Researcher: The target, a CcdB family protein from Alphaproteobacteria, ends in a phenylalanine that forms part of the binding site.

The target sequence is MAQYDVWALTEGDWVVDVQSDLLEPANTRVVVPLIAPDPAGRTLQRLNPILKVEADRLLLATQLIGAVRRSDLKRKIGSVSDQADAITAALDMLITGF

The starting minibinder, 91 residues long, is SSLREKLEELQEELKENGASKRDRFLAIANFAKENGFGENFHVAFFVYAVNNRDKFSKEDREDFVKAMKSFDFPDEDAKELVELIIEKLKS

Co-folded model of the target and the binder:
């Protein structure tokens, strides 16, 4: 498994793996949920970018970042490594406010 | 006011005071610890430090390790990840 892989969890929720490749051996993966964008939503922010995942457009819920076990990552959906800049900017905003 | 709003206020204050990137990192980590963000948020926070380790001095990374060791990590899988993070930051 690699950084920026997208996984479906046991309950079908999708997450993006943001774990450094230097930390690949760990039994824990740090992930950010991907959720449906709110059609009435506004607050266009670098913090919550919309990502293209296969045929879907999903919101990166950066504030809900957390850790899951490797065993919770049930099915690989794909990779969003081609959108890494947006994910990196969101993490920068969350962690440093810049 | 929500905890998110308080975090945004802290971030803006740090920006106005000209806080360095390392000082902002440490201040926000401490804020998250003191205000009871989700159990694994702190681990995710320090994974960011590993992702960006080339942007921090060795002295900065030593300070991050010290700060990380002050956190309580009751989840054994999280403790194992934290030990690996510490190893990678010290190198």
């Amino acid at each position: 498994m690699a950084q920026y892989d997208v996984w479906a969890l046991t309950e079908g929720d999708w997450v993006v793996d943001v774990q450094s490749d230097l930390l690949e051996p760990a039994n824990t993966r740090v992930v950010v949920p991907l959720i449906a964008p709110d059609p009435a939503g506004r607050t266009l922010q670098r913090l919550n970018p919309i990502l293209k995942v296969e045929a879907d457009r999903l919101l990166l819920a950066t504030q809900l970042i957390g850790a899951v076990r490797r065993s919770d990552l049930k099915r690989k959906i794909g990779s969003v490594s081609d959108q890494a800049d947006a994910i990196t900017a969101a993490l920068d905003m969350l962690i440093t406010g810049f | 006011s929500s905890l998110r709003e308080k975090l945004e206020e802290l971030q803006e204050e740090l920006k106005e005071n000209g806080a360095s990137k390392r000082d902002r990192f440490l201040a926000i980590a401490n804020f998250a610890k003191e205000n009871g963000f989700g159990e694994n948020f702190h681990v995710a926070f320090f994974v960011y430090a590993v992702n960006n380790r080339d942007k921090f001095s060795k002295e900065d990374r030593e300070d991050f390790v010290k700060a990380m060791k002050s956190f309580d990590f009751p989840d054994e899988d999280a403790k194992e990840l934290v030990e690996l993070i510490i190893e990678k930051l010290k190198s």

Modeller: That residue, Phe98, follows a target helix carrying Leu91, Asp92 and Ile95. The site also takes in strand residues Val30 and Ala67 and a loop from Leu22 to Asn27. All structures and binding outcomes here are computed, not measured.

Researcher: If L81D goes into the binder, is the complex predicted to be more or less stable?

Modeller: More stable, so this becomes the current lead. In binder helix 5, Leu81 simply rests against the target's Ala26. Asp81 keeps that contact and hydrogen bonds to the backbone of target Asn27 and Thr28, and to the Thr28 side chain. Backbone amides and hydroxyls are natural partners for a carboxylate, which probably explains the gain.

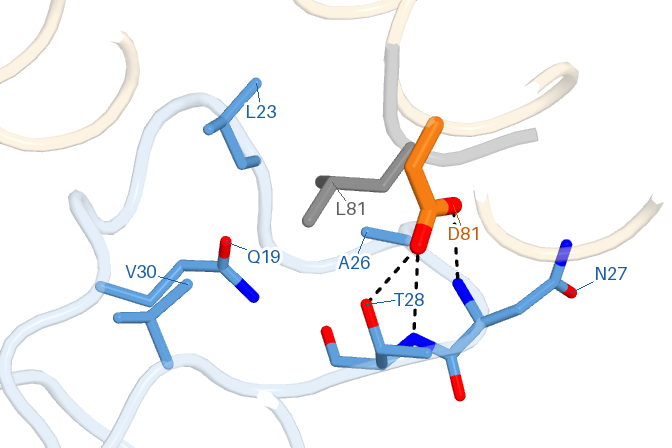
L81D, with the old side chain gray, the new one orange, and target residues including Ala26, Asn27 and Thr28 blue. These views use one predicted model apiece and draw its polar contacts as dashes; the text goes by what most predictions agree on, which may be fewer bonds.

Researcher: Would you rate F25I+V43E as positive, negative or null for predicted affinity?

Modeller: Negative, most likely. In helix 2, Phe25 lies against target Ile95, whereas Ile25 meets Thr96. In helix 3, Val43 gives up nonpolar contact with target Val30, and Glu43 hydrogen bonds to Thr28. Either loss of hydrophobic packing could be responsible, and neither swap is kept.

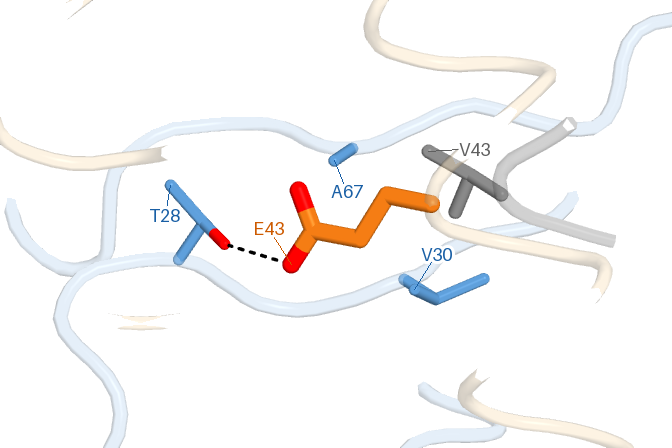
V43E with target Thr28, Val30 and Ala67.

Researcher: Assume N52M is introduced. Is binding predicted to drop?

Modeller: Yes, it's predicted to drop. Asn52 in helix 3 has no lasting contact with the target, while Met52 reaches target Thr88. That added contact doesn't explain the decline.

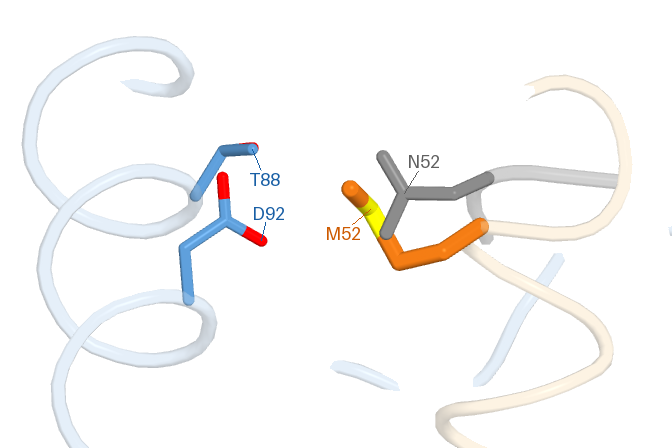
N52M with target Thr88 and Asp92.

Researcher: Does F45I leave affinity unchanged?

Modeller: No, predicted affinity rises greatly, and the swap joins the current lead. Phe45 in helix 3 presses on target Ile95, which Ile45 only grazes, while binder Val43 gains contact with target Ala67. Perhaps the smaller side chain lets the helix settle better, though the contacts hardly account for so large a gain.

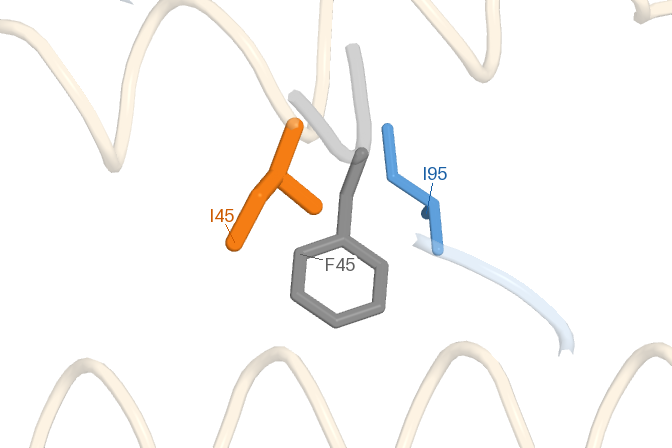
F45I beside target Ile95.

Researcher: Is the D77S variant predicted to be the better binder?

Modeller: No, predicted worse. Asp77 in helix 5 sits against target Asn27 and hydrogen bonds to it through its own backbone. Ser77 only brushes target Asn27, Thr28 and Arg69. Serine may be too small to hold this loop, and it removes a negative charge near the arginine.

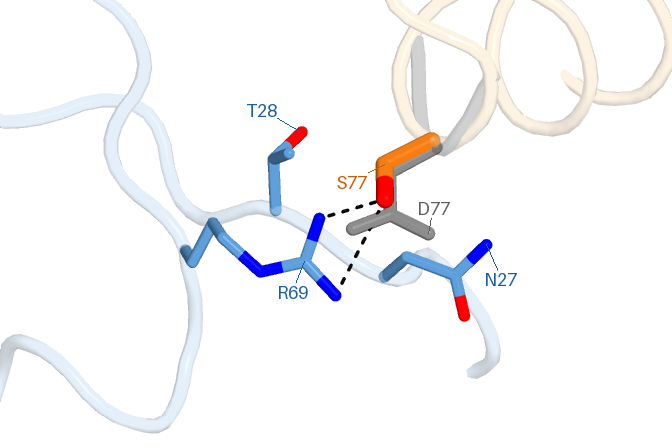
D77S with target Asn27, Thr28 and Arg69.

Researcher: With L7W+N40I, would the modelled complex be more or less stable?

Modeller: Much less stable. In helix 1, Trp7 skims target Leu94 just as Leu7 does. In helix 3, Ile40 still touches target Ala67 but lacks the backbone-to-backbone hydrogen bond that Asn40 makes there. Binder Asn51 also loses a bond to target Ser20. A shifted helix 3 is plausible, but the blame can't be assigned to either swap.

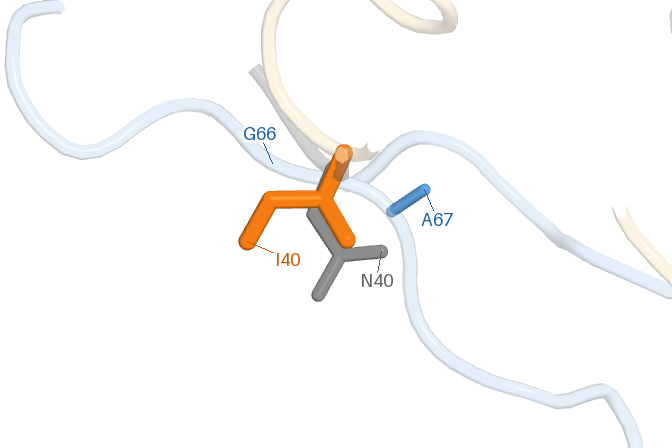
N40I with target Gly66 and Ala67.

Researcher: How does Y48L rate for predicted affinity: positive, negative or null?

Modeller: Strongly negative, most likely. Tyr48 in helix 3 lies across target Leu91, Asp92, Ile95 and Thr96, and hydrogen bonds to Asp92. Leu48 keeps Leu91 and Ile95 and picks up Ile65, but loses Asp92 and Thr96. This partly polar patch seems to suit a broad ring tipped with a hydroxyl.

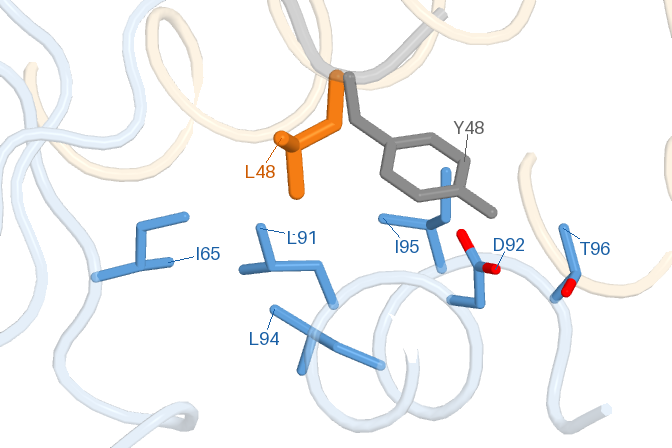
Y48L with target Ile65, Leu91, Asp92, Ile95 and Thr96.

Researcher: Suppose F56T goes in. Is binding expected to fall?

Modeller: Yes, it's expected to fall sharply. Neither residue at this binder loop position makes sustained contact with the target. Yet hydrogen bonds vanish from binder Asn40, Asn51 and Asp77 to target Ala67, Ser20 and Asn27, respectively. Phe56 may support the fold that positions those residues.

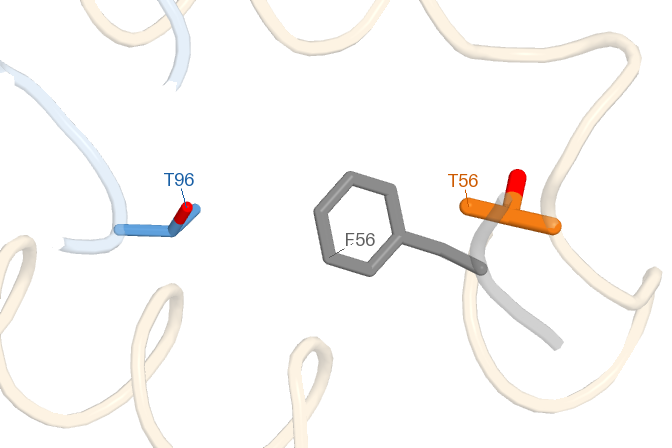
F56T with target Thr96.

Researcher: Does N51S leave affinity intact?

Modeller: Yes, predicted affinity is about the same. Asn51 in helix 3 hydrogen bonds to target Ser20 and the backbone of Val18, while Ser51 scarcely reaches Ser20. Those bonds may do little more than repay the cost of displacing water. The current lead keeps Asn51.

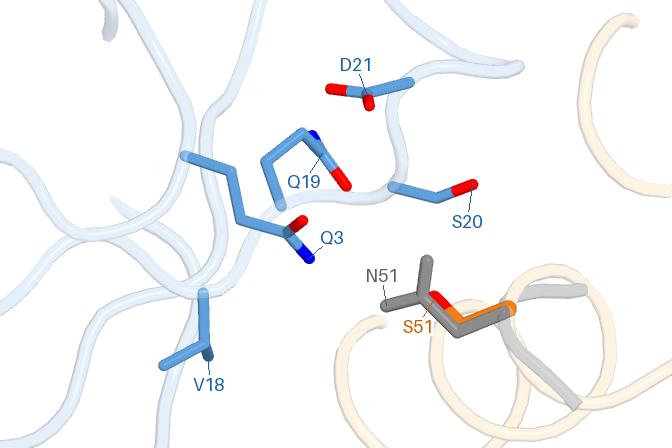
N51S with target Val18, Gln19 and Ser20.

Researcher: Is E80D predicted to make a better binder?

Modeller: No, predicted comparable, so Glu80 stays. From helix 5 it hydrogen bonds to target Asn27, which the shorter Asp80 hardly contacts. That bond appears to contribute little.

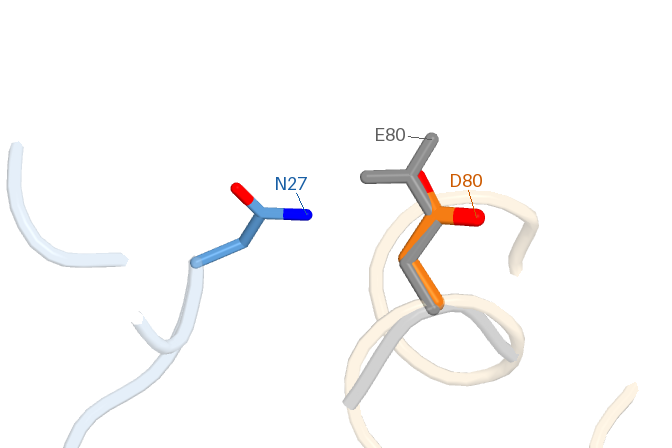
E80D beside target Asn27.

Researcher: Would D77E make the complex more or less stable?

Modeller: About equally stable in the predictions, and it isn't carried forward. Glu77 preserves the packing and backbone hydrogen bond with target Asn27 and adds a salt bridge to Arg69. Taken with the serine design, this suggests that either acid serves, and that holding Asn27 matters more than adding the bridge.

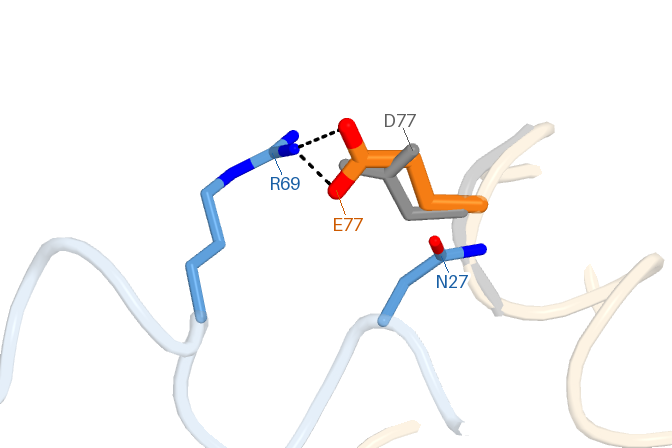
D77E with target Asn27 and Arg69.

Researcher: Is Q11W positive, negative or null for computed affinity?

Modeller: Very negative, most likely. Gln11 in helix 1 hydrogen bonds to the backbone of target Leu94. Trp11 does too, and adds packing against Met93 and Leu94, but binder Asn40 loses its backbone bond to target Ala67, and Val43 its contact there. The bulky ring may lever helix 3 away from the target strand.

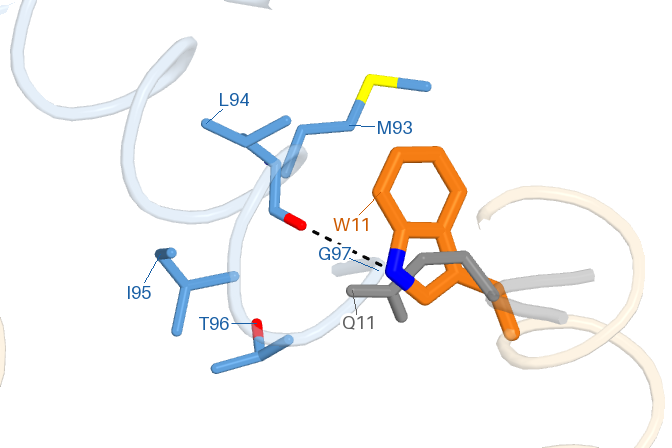
Q11W with target Met93, Leu94 and Gly97.

Researcher: Assume L7Y+V65A is introduced. Is binding predicted to drop?

Modeller: No, it's predicted to rise, and both swaps enter the current lead. Where Leu7 only skims target Leu94, Tyr7 nestles against it and hydrogen bonds to its backbone. Position 65, in binder helix 4, has no persistent target contact before or after, and binder Asn51 loses a bond to target Ser20. Tyrosine offers the visible explanation, but no design separates the swaps.

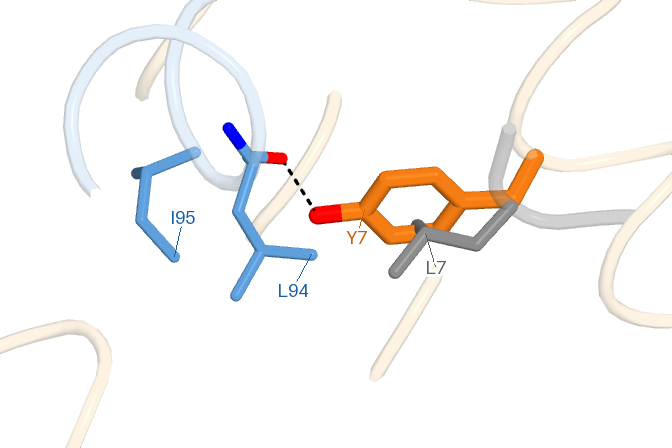
L7Y with target Leu94 and Ile95.

Researcher: Does I45P leave affinity intact?

Modeller: No, predicted affinity drops steeply. Both residues make only glancing contact with target Ile95, but proline lacks the backbone hydrogen that a helix needs and probably distorts helix 3. Consistent with a wider shift, binder Lys21 and Arg24 let go of target Phe98, while binder Leu3 and Tyr7 pick up target Gln63.

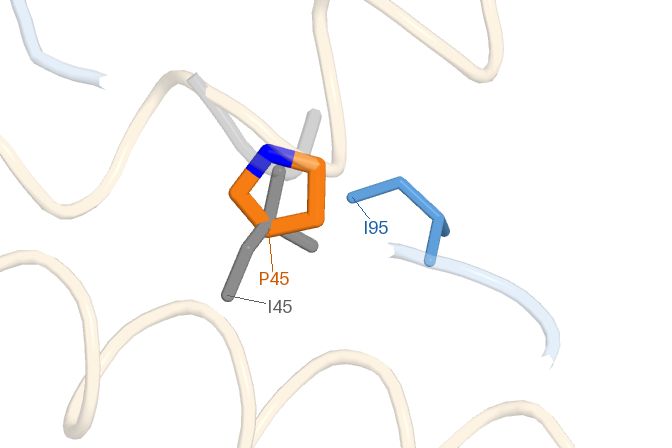
I45P beside target Ile95.

Researcher: Is the N40K design predicted to bind better?

Modeller: No, predicted comparable, and Asn40 remains. Lys40 gives up packing against target Ala67 but keeps the backbone-to-backbone hydrogen bond, which the design containing Ile40 loses. Backbone placement may count for more here than the side chain.

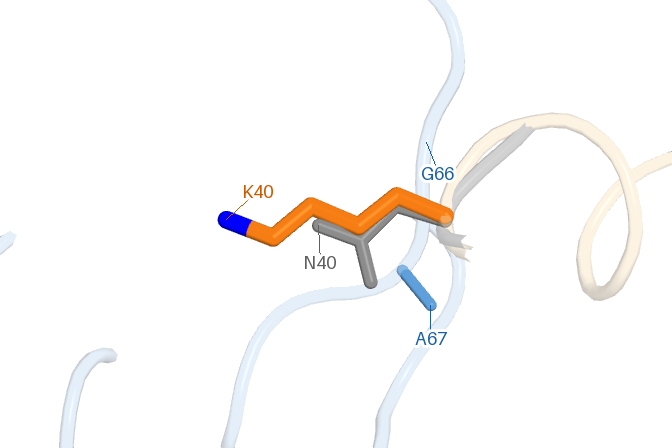
N40K with target Gly66 and Ala67.

Researcher: If Q11A+R24Y goes in, is the modelled complex more or less stable?

Modeller: Less stable. Ala11 can't make the hydrogen bonds that Gln11 forms with the backbone of target Met93 and Leu94. In helix 2, Arg24 lies against target Thr96 and Phe98, whereas Tyr24 covers Ile95, Thr96 and Gly97. Binder Asn51 also loses its bonds to the target backbone. Either swap could be at fault.

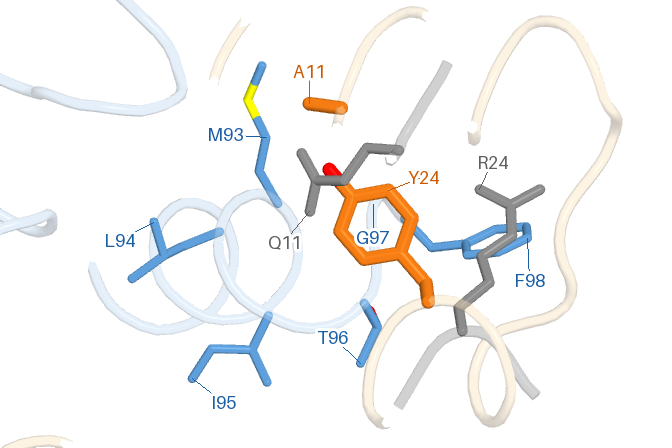
Q11A+R24Y with target residues Met93 through Phe98.

Researcher: Would you call D81E positive, negative or null for predicted affinity?

Modeller: Negative, most likely. Glu81 still bonds to the backbone of target Asn27 but loses the hydrogen bonds that Asp81 makes to Thr28, and binder Asp77 slips off Asn27. The charge is unchanged, so the extra length probably spoils the fit.

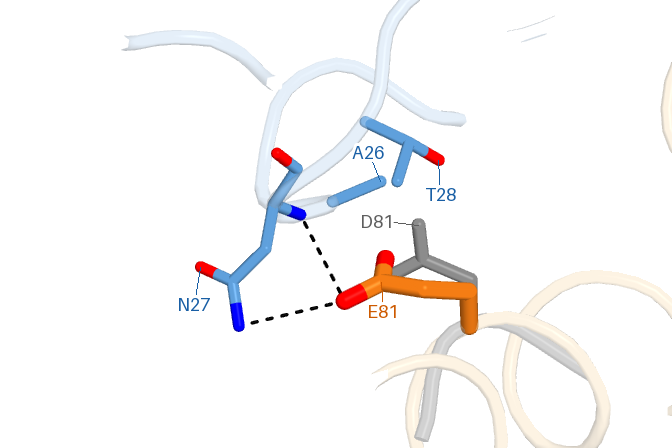
D81E with target Ala26, Asn27 and Thr28.

Researcher: Is F41R+Y48H predicted to be the better binder?

Modeller: No, predicted far worse. In helix 3, Phe41 covers the target's nonpolar Ile65, which the charged Arg41 merely brushes. His48 still meets target Leu91, Asp92 and Ile95, but lacks tyrosine's hydrogen bond to Asp92 and its contact with Thr96. Both swaps plausibly hurt, in unknown shares.

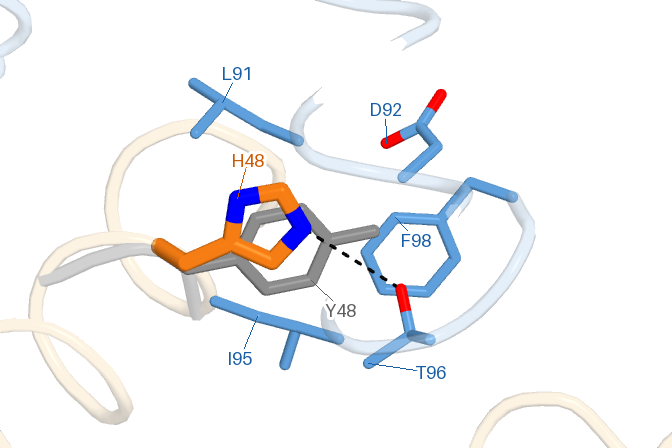
Y48H with target Leu91, Asp92, Ile95 and Thr96.

Researcher: Which design comes out best overall?

Modeller: The one carrying L7Y+F45I+V65A+L81D. It is predicted to bind far better than the start, and its interface is modelled with confidence.

Its sequence is SSLREKYEELQEELKENGASKRDRFLAIANFAKENGFGENFHVAIFVYAVNNRDKFSKEDREDFAKAMKSFDFPDEDAKEDVELIIEKLKS

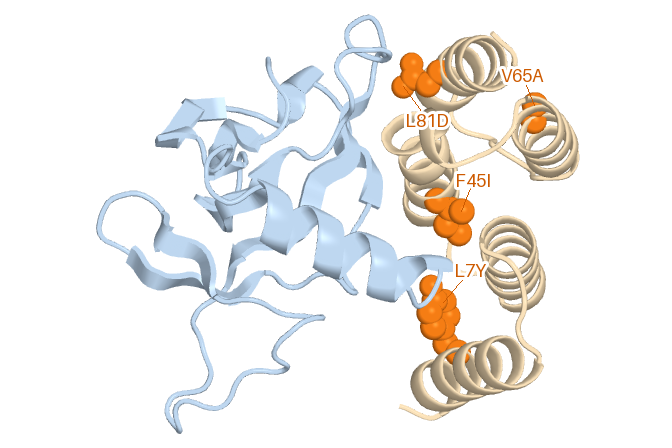
The whole final complex, with the target pale blue, the binder pale orange, and side chains that differ from the start as orange spheres.

Researcher: So what does this target want from a binder?

Modeller: At the target's Asn27 and Thr28, the predictions favor acids: aspartate at binder position 81, and aspartate or glutamate at 77. Along the target's last helix they favor Tyr48, which combines packing with a bond to Asp92, and Gln11, which bonds to the backbone. Tyr7 does likewise, though it is favored only in company with Ala65. On binder helix 3 they favor isoleucine at 45 and, less certainly, nonpolar residues at 41 and 43 and a backbone at 40 that pairs with target Ala67. Binder positions 51 and 80 tolerate shorter polar side chains.

The predictions argue against proline at 45, tryptophan at 11, leucine at 48, glutamate at 81, and trading Phe56 for a small polar residue, even though it makes no lasting contact with the target.